Fitting a Helical Minibinder to a DOMON-like Domain

How can a small protein hold on to a surface where positive and negative charges lie beside greasy side chains? Burying a charge costs it its water, yet covering nonpolar surface means coming close to those charges. That is the problem posed by the strands and N-terminal tail of a DOMON-like domain-containing protein from Candidatus Deferrimicrobium sp.

The target sequence is: MRPRRFLLKPFPGEGNPAGLTIGGSIGRRADTLSILYEVRGDLSKVLIPAAADAPRRQDRLWEETCLELFLGTEVSGEYWELNLSPAGHWNVYRFTRYREGMREETAIPSLPFEVRRDPEALILAAEIGVGRIVPADKDLGATVAAVIGTTDGGKSHWAPVHPASRPDFHRRDGFALILSAVYPPFGS

The starting binder, 67 residues with two helices joined by a loop, is: MSEEEKRLLKEVLETERLLKIHLAELAATPSGEPSAKFRRIVKTHAVKNFLNAKQDYIEYLERKAAQ

Backbone model:
């Protein structure tokens, strides 16, 4: 499957005072997702959590600047939310349907990724094993997202599309990135 | 120029721009640094994105020429 490039847009009306472009690419190979986020612009205006000494699973990462991935299949209303903090902290939640049944996904016990920050770029790269949560023979619908806190006290919500009248990354009609199944429906 | 052609060309130009940035960043990184592995990963993404954008544009031009 070819990698899919993405470009995030701020929710209309939230502004972009740091002049950010937020993009990247996501690919699927075997049971692994490879994702790269690139946040470029005047990062002195962005509140970027400092690197943690002991990165771990942590709740409520979206309350600060946070990069996110949402995944689901066409065969189920269930979906997952993955949070990646620039500090190194992470979490994975499973939902049984739109914003319901939220629980930590224990089938993913660790989520290593790398973060590099320069004055004009924040770059995050992850290889995420998803074979224990999604079937290899089903296409995935995905969206990527970012919550960006700025030094002026603002917060903005970034996604490739915004299907609702308020920021809402959980809407399945926003899962517009199709990550094709890793093998055909027939055995080969 | 059609909107599809404009979009495809914009994607080629933008992926080329990003590839040049990442190549320069990798070239400026000493080979033994821990960050060198990360820079190579980023460059690999950029190369794939650029080649894919070029292929999409080439395929568009081939379709247009067949009209």
């Amino acid at each position: 499957m070819r990698p899919r490039r993405f470009l995030l847009k701020p929710f209309p009306g939230e502004g972009n005072p740091a002049g950010l472009t937020i993009g990247g690419s996501i690919g699927r190979r075997a049971d692994t997702l490879s994702i790269l986020y690139e946040v470029r612009g005047d990062l002195s205006k962005v509140l970027i959590p400092a690197a943690a000494d002991a990165p771990r699973r942590q709740d409520r990462l979206w309350e600060e600047t946070c990069l996110e991935l949402f995944l689901g299949t066409e065969v189920s209303g269930e979906y997952w939310e993955l949070n990646l903090s620039p500090a190194g902290h992470w979490n994975v939640y499973r939902f049984t349907r739109y914003r319901e049944g939220m629980r930590e996904e224990t089938a993913i016990p660790s989520l290593p990724f790398e973060v590099r920050r320069d004055p004009e770029a924040l770059i995050l790269a992850a290889e995420i094993g998803v074979g224990r949560i999604v079937p290899a023979d089903k296409d995935l619908g995905a969206t990527v997202a970012a919550v960006i806190g700025t030094t002026d006290g603002g917060k903005s919500h970034w996604a490739p599309v915004h299907p609702a009248s308020r920021p809402d990354f959980h809407r399945r009609d926003g899962f517009a990135l199709i990550l094709s199944a890793v093998y055909p429906p027939f055995g080969s | 120029m059609s909107e599809e052609e404009k979009r495809l060309l914009k994607e080629v130009l933008e992926t080329e721009r990003l590839l040049k940035i990442h190549l320069a960043e990798l070239a400026a990184t000493p080979s033994g640094e821990p960050s060198a592995k990360f820079r190579r990963i980023v460059k690999t993404h950029a190369v794939k994105n650029f080649l894919n954008a070029k292929q999409d544009y080439i395929e568009y031009l081939e379709r247009k020429a067949a009209q």

All structures and binding effects here come from computation, and none is measured. Each variant mutates the baseline, the best binder so far.

The binder's Phe38, in the second helix, rests against target Glu114, Arg116, Ile123 and Ala125. If F38V were the only difference, would predicted binding remain the same? Yes, roughly, so the baseline stays. Valine still reaches Arg116 and Ile123, while binder Glu25 and Lys37 gain salt bridges to target Arg116 and Glu114, which may offset the lost ring.

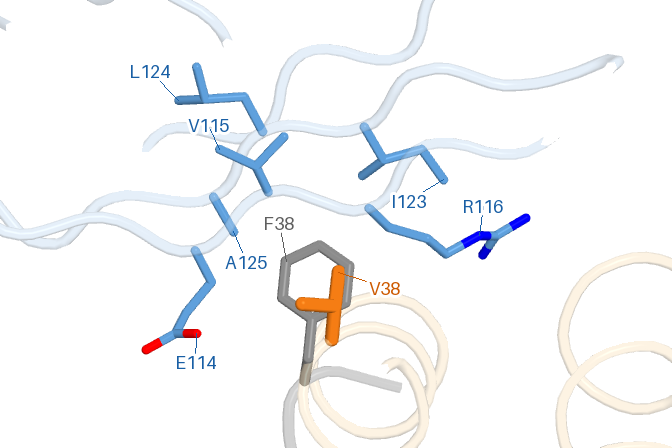
F38V near target Glu114, Arg116, Ile123 and Ala125, with the old side chain gray, the new one orange and target residues blue. In every panel, a dashed line is a polar contact in that particular model; some don't hold up in repeat predictions, and the text doesn't count them.

In the first helix, Glu11 forms a salt bridge with target Arg5. In the second, His45 hydrogen-bonds to target Ser25 and Ser34. Do E11I and H45K together weaken or strengthen the predicted grip? They weaken it, and the model cannot place the binder reliably. Losing either polar interaction could be responsible.

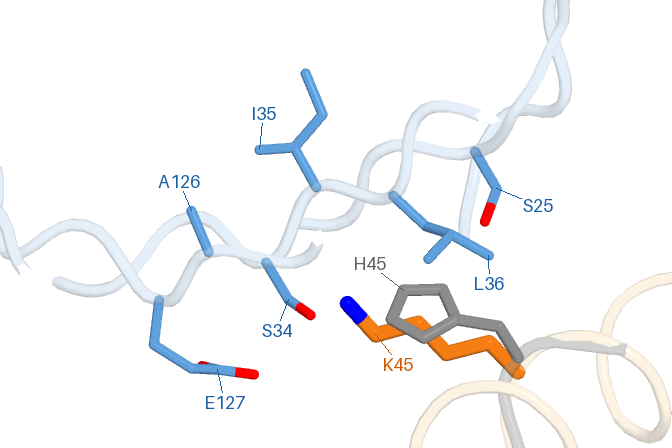
H45K, overlaid on the earlier pose, near target Ser25, Ser34 and Leu36.

Leu18, in the first helix, only grazes target Arg5, Glu38 and Arg40, while Asp56, in the second, pairs with target Arg2. Is predicted binding gained or reduced with L18I and D56K? Reduced, with no dependable pose. Lysine may repel Arg2, though the two mutations cannot be separated.

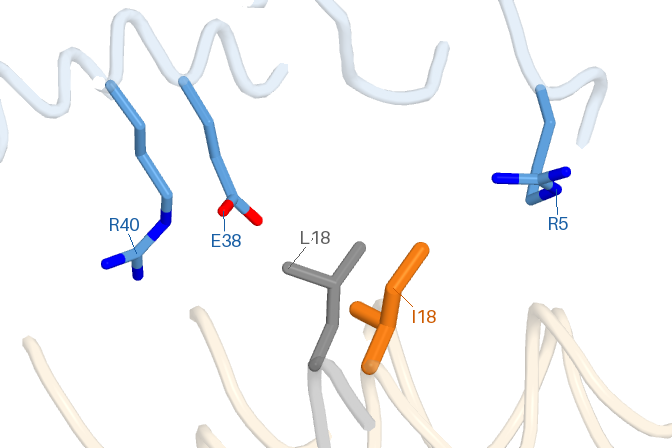
L18I near target Arg5, Glu38 and Arg40.

Glu11 and the second helix's Asn49 both lie against target Arg5. With E11Q and N49Q, would modelled binding hold steady? No, it would decrease, and the pose becomes uncertain. Glutamine keeps glutamate's shape without its charge, which suggests the charge matters, but lengthening Asn49 could also contribute.

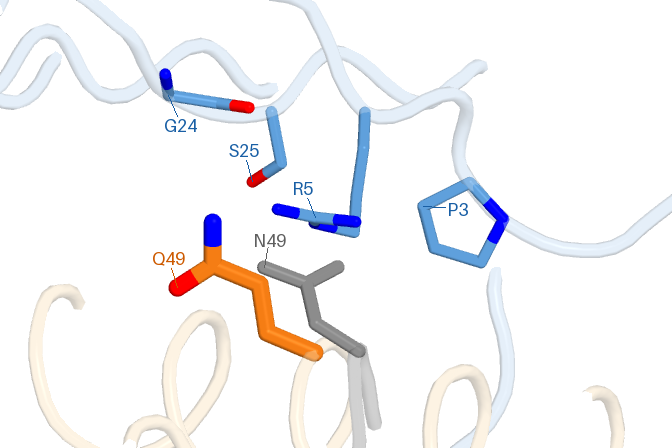
N49Q near target Pro3, Arg5 and Ser25.

Thr15, in the first helix, also contacts target Arg5, and Leu18 sits at the interface's fringe. Do T15Q and L18E loosen or tighten the predicted grip? Neither, and they are left behind. The binder shifts, with Gln15 skimming Arg5 and Glu18 finding no steady partner. Binder His22 loses its hydrogen bond to target Glu38, but Ile41 gains contact with target Ala125 and Glu127, perhaps an even trade.

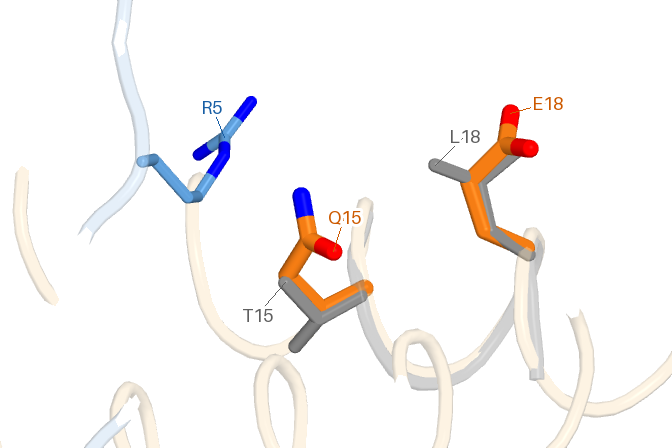
T15Q and L18E near target Arg5, with the old binder overlaid on the new pose.

Return to Asp56 and its salt bridge with target Arg2. Is computed binding gained or reduced with D56W alone? Reduced, and no trustworthy arrangement emerges. Tryptophan removes the charge and adds much bulk, but the contacts do not reveal which matters.

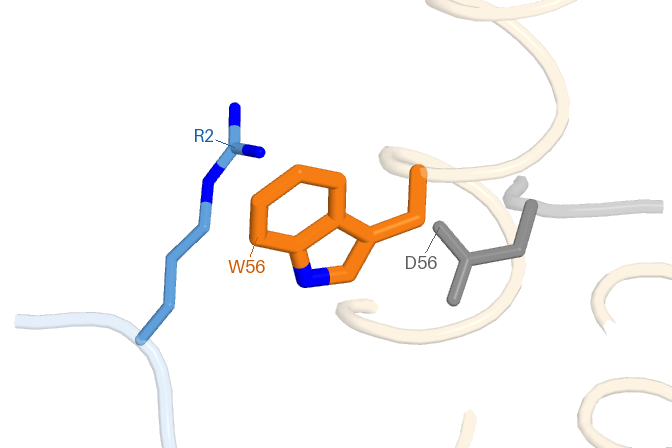
D56W beside target Arg2.

Suppose E11H alone replaces the glutamate paired with target Arg5. Would predicted binding stay the same? No, it would fall, leaving the binder's placement in doubt. Histidine is polar but mostly neutral, so it probably cannot substitute for the salt bridge.

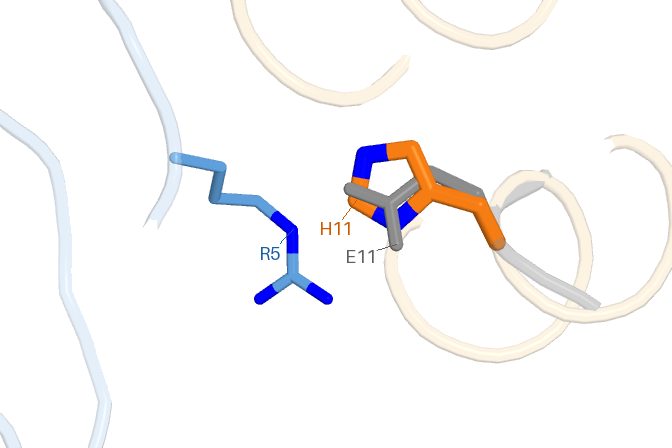
E11H, overlaid on the earlier pose, beside target Arg5.

An aromatic ring can stack against arginine, and Glu11 lies along target Arg5. Does E11F weaken or strengthen the modelled grip? It weakens it, again without a reliable pose. Every replacement tried here removes the negative charge and fares worse, suggesting that Arg5 needs an acidic partner.

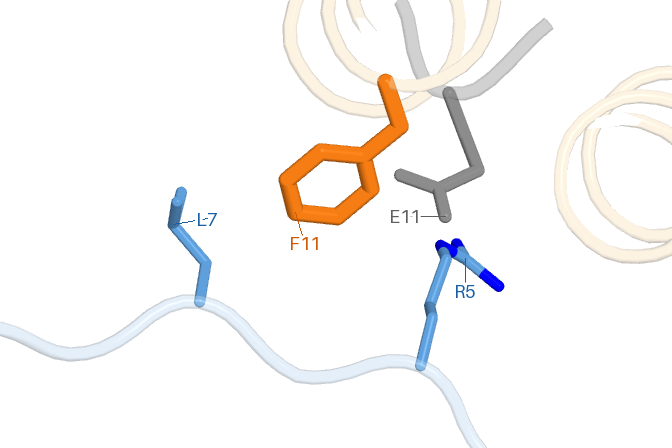
E11F near target Arg5 and Leu7.

Phe38 covers the patch around target Ile123, and its neighbor Arg39 just brushes target Asp118. Is predicted binding gained or reduced with F38N and R39K? Reduced, and the docking is uncertain. Since lysine preserves the charge, the polar asparagine is the likelier cause, though this pair cannot prove it.

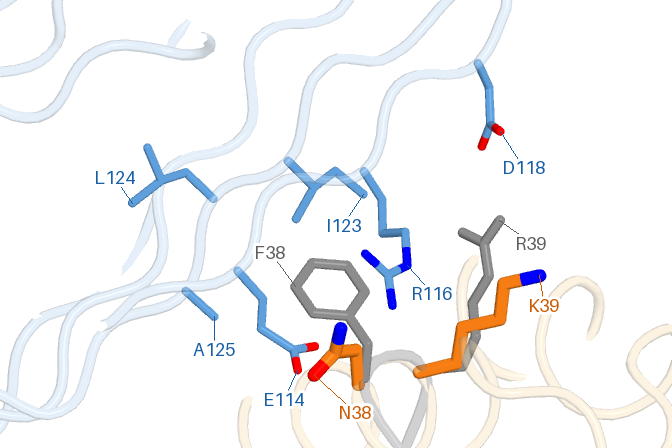
F38N and R39K, overlaid on the earlier pose, near target Arg116, Asp118 and Ile123.

Glu25, in the first helix, forms a salt bridge with target Arg40 but sits near the similarly charged target Asp118. If E25I were the only difference, would predicted binding remain the same? No, it would increase greatly, and this becomes the baseline. Isoleucine settles against target Ile123. The binder's loop also engages, with Gly32 and Ser35 making backbone hydrogen bonds to target Arg116 and Glu114, and Pro34 leaning on Arg116. Nonpolar contact, relief of repulsion and the loop's involvement may all help.

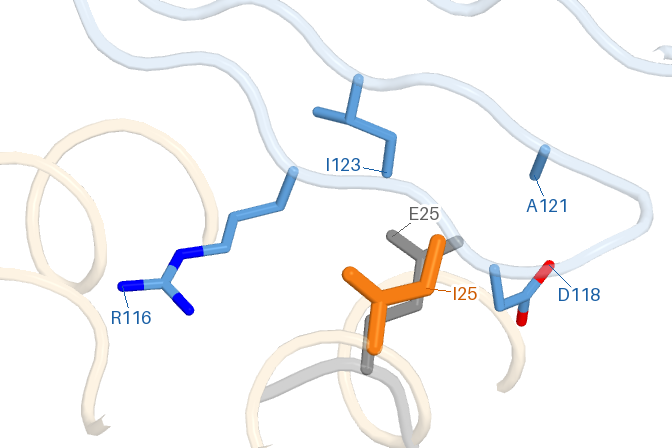
E25I near target Arg116, Asp118 and Ile123, with the old binder overlaid on the new pose.

On this baseline, Phe38 still covers target Ile123 and Ala125. Does F38N by itself weaken or strengthen the predicted grip? It weakens it severely, and the model loses confidence in the pose. Valine was tolerated earlier, so nonpolar character seems more important than size.

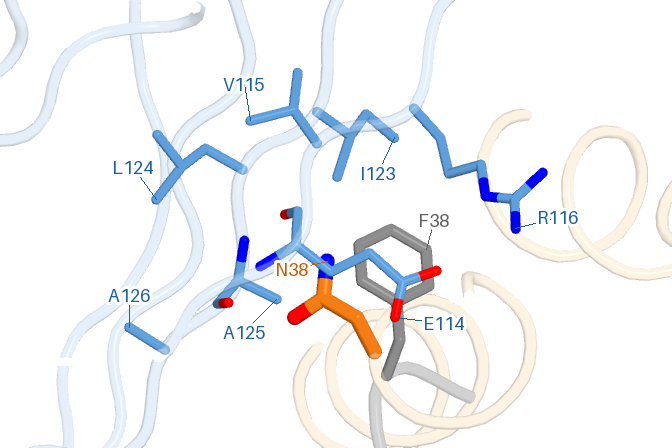
F38N, overlaid on the earlier pose, near target Arg116, Ile123 and Ala125.

Phe38 also touches target Arg116 and Glu114. Is computed binding gained or reduced with F38E? Sharply reduced, with no credible placement. Any attraction to Arg116 is probably outweighed by putting a charge on a greasy patch beside another glutamate.

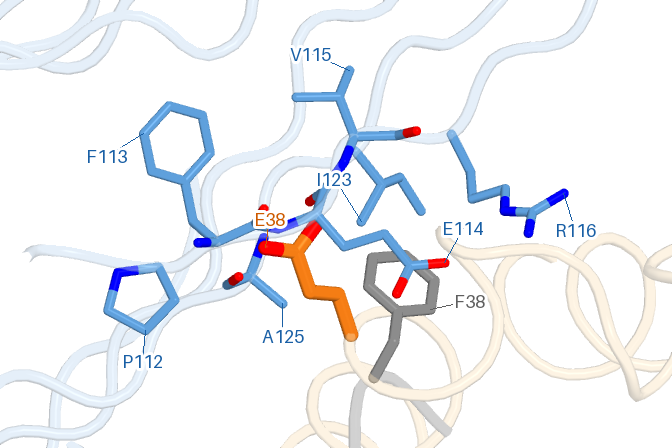
F38E, overlaid on the earlier pose, near target Glu114, Arg116 and Ile123.

In the loop, Pro34 leans on target Arg116. Would P34V leave predicted binding as it is? No, it would increase, and the mutation is kept. Valine itself makes only glancing contact with target Glu114 and Arg116. Binder Gly32 loses its bond to Arg116, but Thr29 gains a hydrogen bond and Glu33 a salt bridge there. Removing proline's constraint may let the loop fit better.

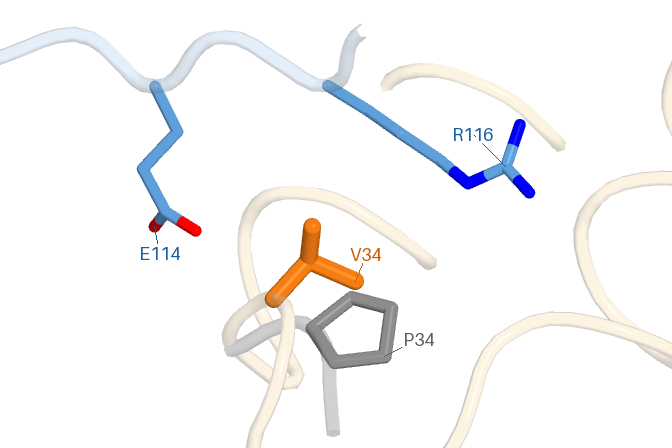
P34V near target Glu114 and Arg116.

Ile25 now touches target Arg116 and Ile123, while Val47, in the second helix, has no steady target contact. Do I25E and V47I weaken or strengthen the expected grip? They strengthen it, and both carry forward. The restored glutamate bridges to both target Arg40 and Arg116, though it remains near Asp118. Binder His22 adds contact with target Glu38 and Ile123, while Thr29 and Glu33 lose their bonds to Arg116. The altered loop may now suit glutamate, but Ile47, still without a steady partner, could help indirectly, so neither earns sole credit.

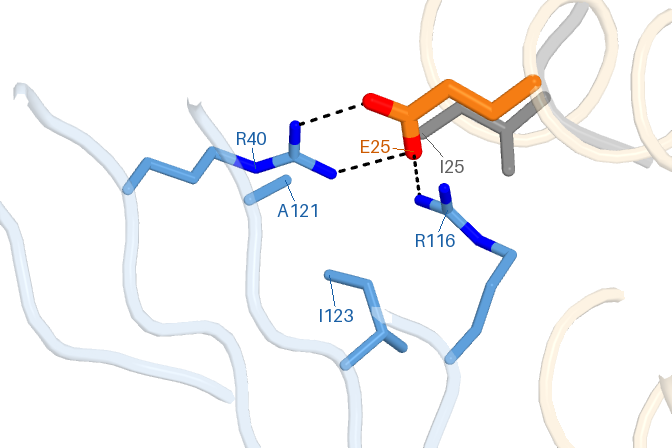
I25E near target Arg40, Arg116 and Ile123.

His22, in the first helix, hydrogen-bonds to target Glu38, and Glu25 holds target Arg40 and Arg116. Is predicted binding gained or reduced with H22R and E25W? Reduced. Arg22 pairs with Glu38 but approaches the positive Arg40. Trp25 lies against target Arg116 and Ile123 and hydrogen-bonds to Asp118. These gains apparently fail to repay the new repulsion and lost salt bridges.

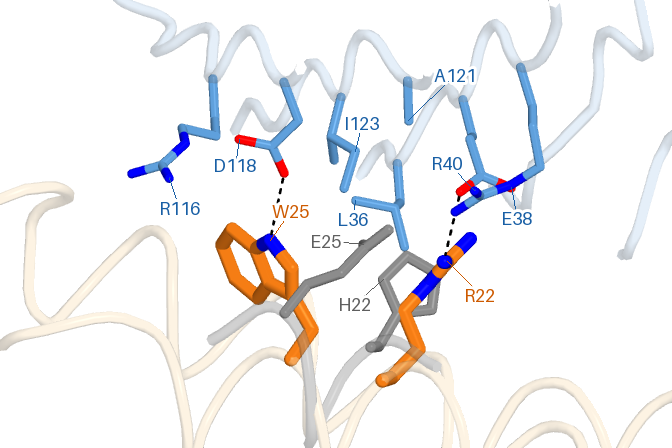
H22R and E25W near target Glu38, Arg40, Arg116 and Asp118.

Lys48, in the second helix, touches target Pro3 and hydrogen-bonds to the backbone of target Met1. With K48E alone, would modelled binding remain the same? Yes, essentially, and the baseline stands. Glutamate keeps the Pro3 contact without the hydrogen bond, suggesting that charge matters little here.

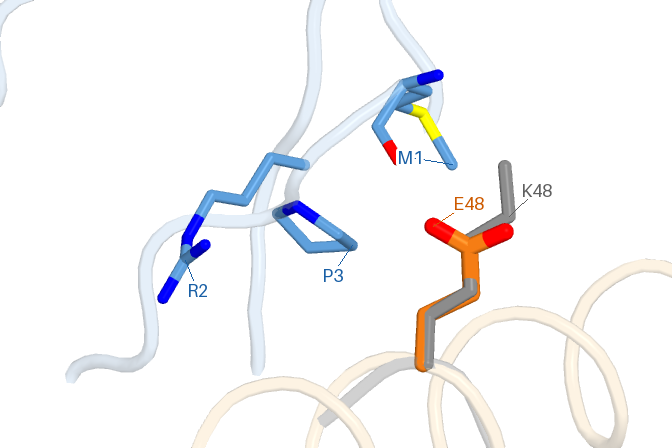
K48E near target Met1, Arg2 and Pro3.

The loop's Glu33 now merely grazes target Arg116, while Asn52, in the second helix, hydrogen-bonds to target Arg2. Do E33Q and N52G weaken or strengthen the predicted grip? Neither, so they are not kept. Gln33 stays peripheral, and Gly52 bonds to Arg2 through its backbone, perhaps making the side chain dispensable.

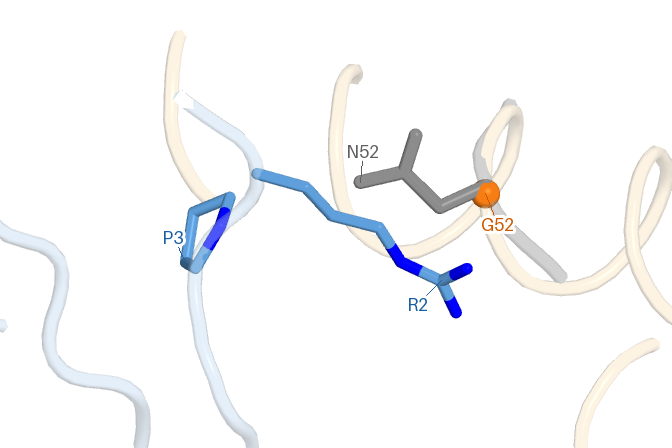
N52G near target Arg2 and Pro3.

Asp56 still pairs with target Arg2. Is computed binding gained or reduced with D56Y? Neither, and the baseline stays. Tyrosine finds no lasting contact, and binder Asn52 loses its hydrogen bond to Arg2. The salt bridge therefore seems optional here. Tryptophan's earlier cost may reflect its size or the weaker baseline, which the contacts cannot settle.

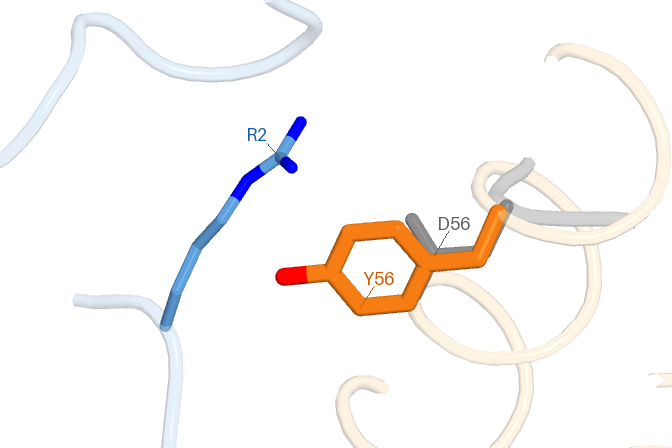
D56Y beside target Arg2.

The best design differs from the start only by P34V and V47I, yet has a confidently modelled interface and is predicted to bind far better.

Its sequence is: MSEEEKRLLKEVLETERLLKIHLAELAATPSGEVSAKFRRIVKTHAIKNFLNAKQDYIEYLERKAAQ

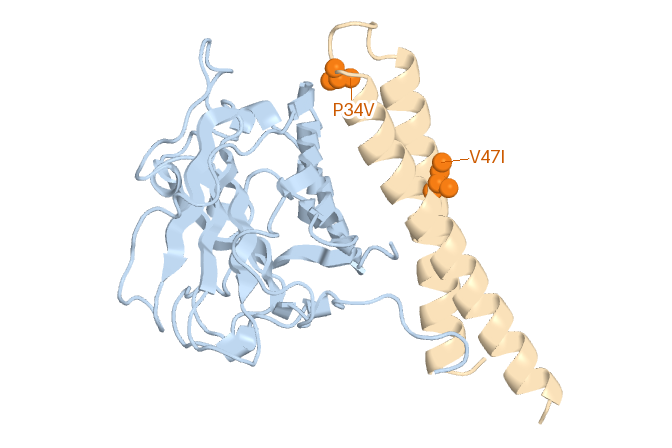
The final complex, with the target pale blue, the binder pale orange and side chains that differ from the start as orange spheres.

What does this target want? The predictions favor an acidic side chain at binder position 11, facing target Arg5, and a nonpolar one at 38, over target Ile123. Neutral replacements at 11, and asparagine or glutamate at 38, are the clearest things to avoid. They favor valine over proline at 34, with the loop against target Glu114 and Arg116. Position 25 depends on context: isoleucine is favored in the starting design, while glutamate, bridging target Arg40 and Arg116, appears in the best design alongside Val34 and Ile47.

The binder's His22 and His45 supply hydrogen bonds to target Glu38 and to Ser25 and Ser34, and seem worth keeping, although neither was changed alone. Binder Lys37, Arg40 and Ile41 gather around target Glu127, but their contribution is untested. Positions 48, 52 and 56, facing the target's tail, look more forgiving in the final design, though the earlier predictions counsel against tryptophan, and possibly lysine, at 56.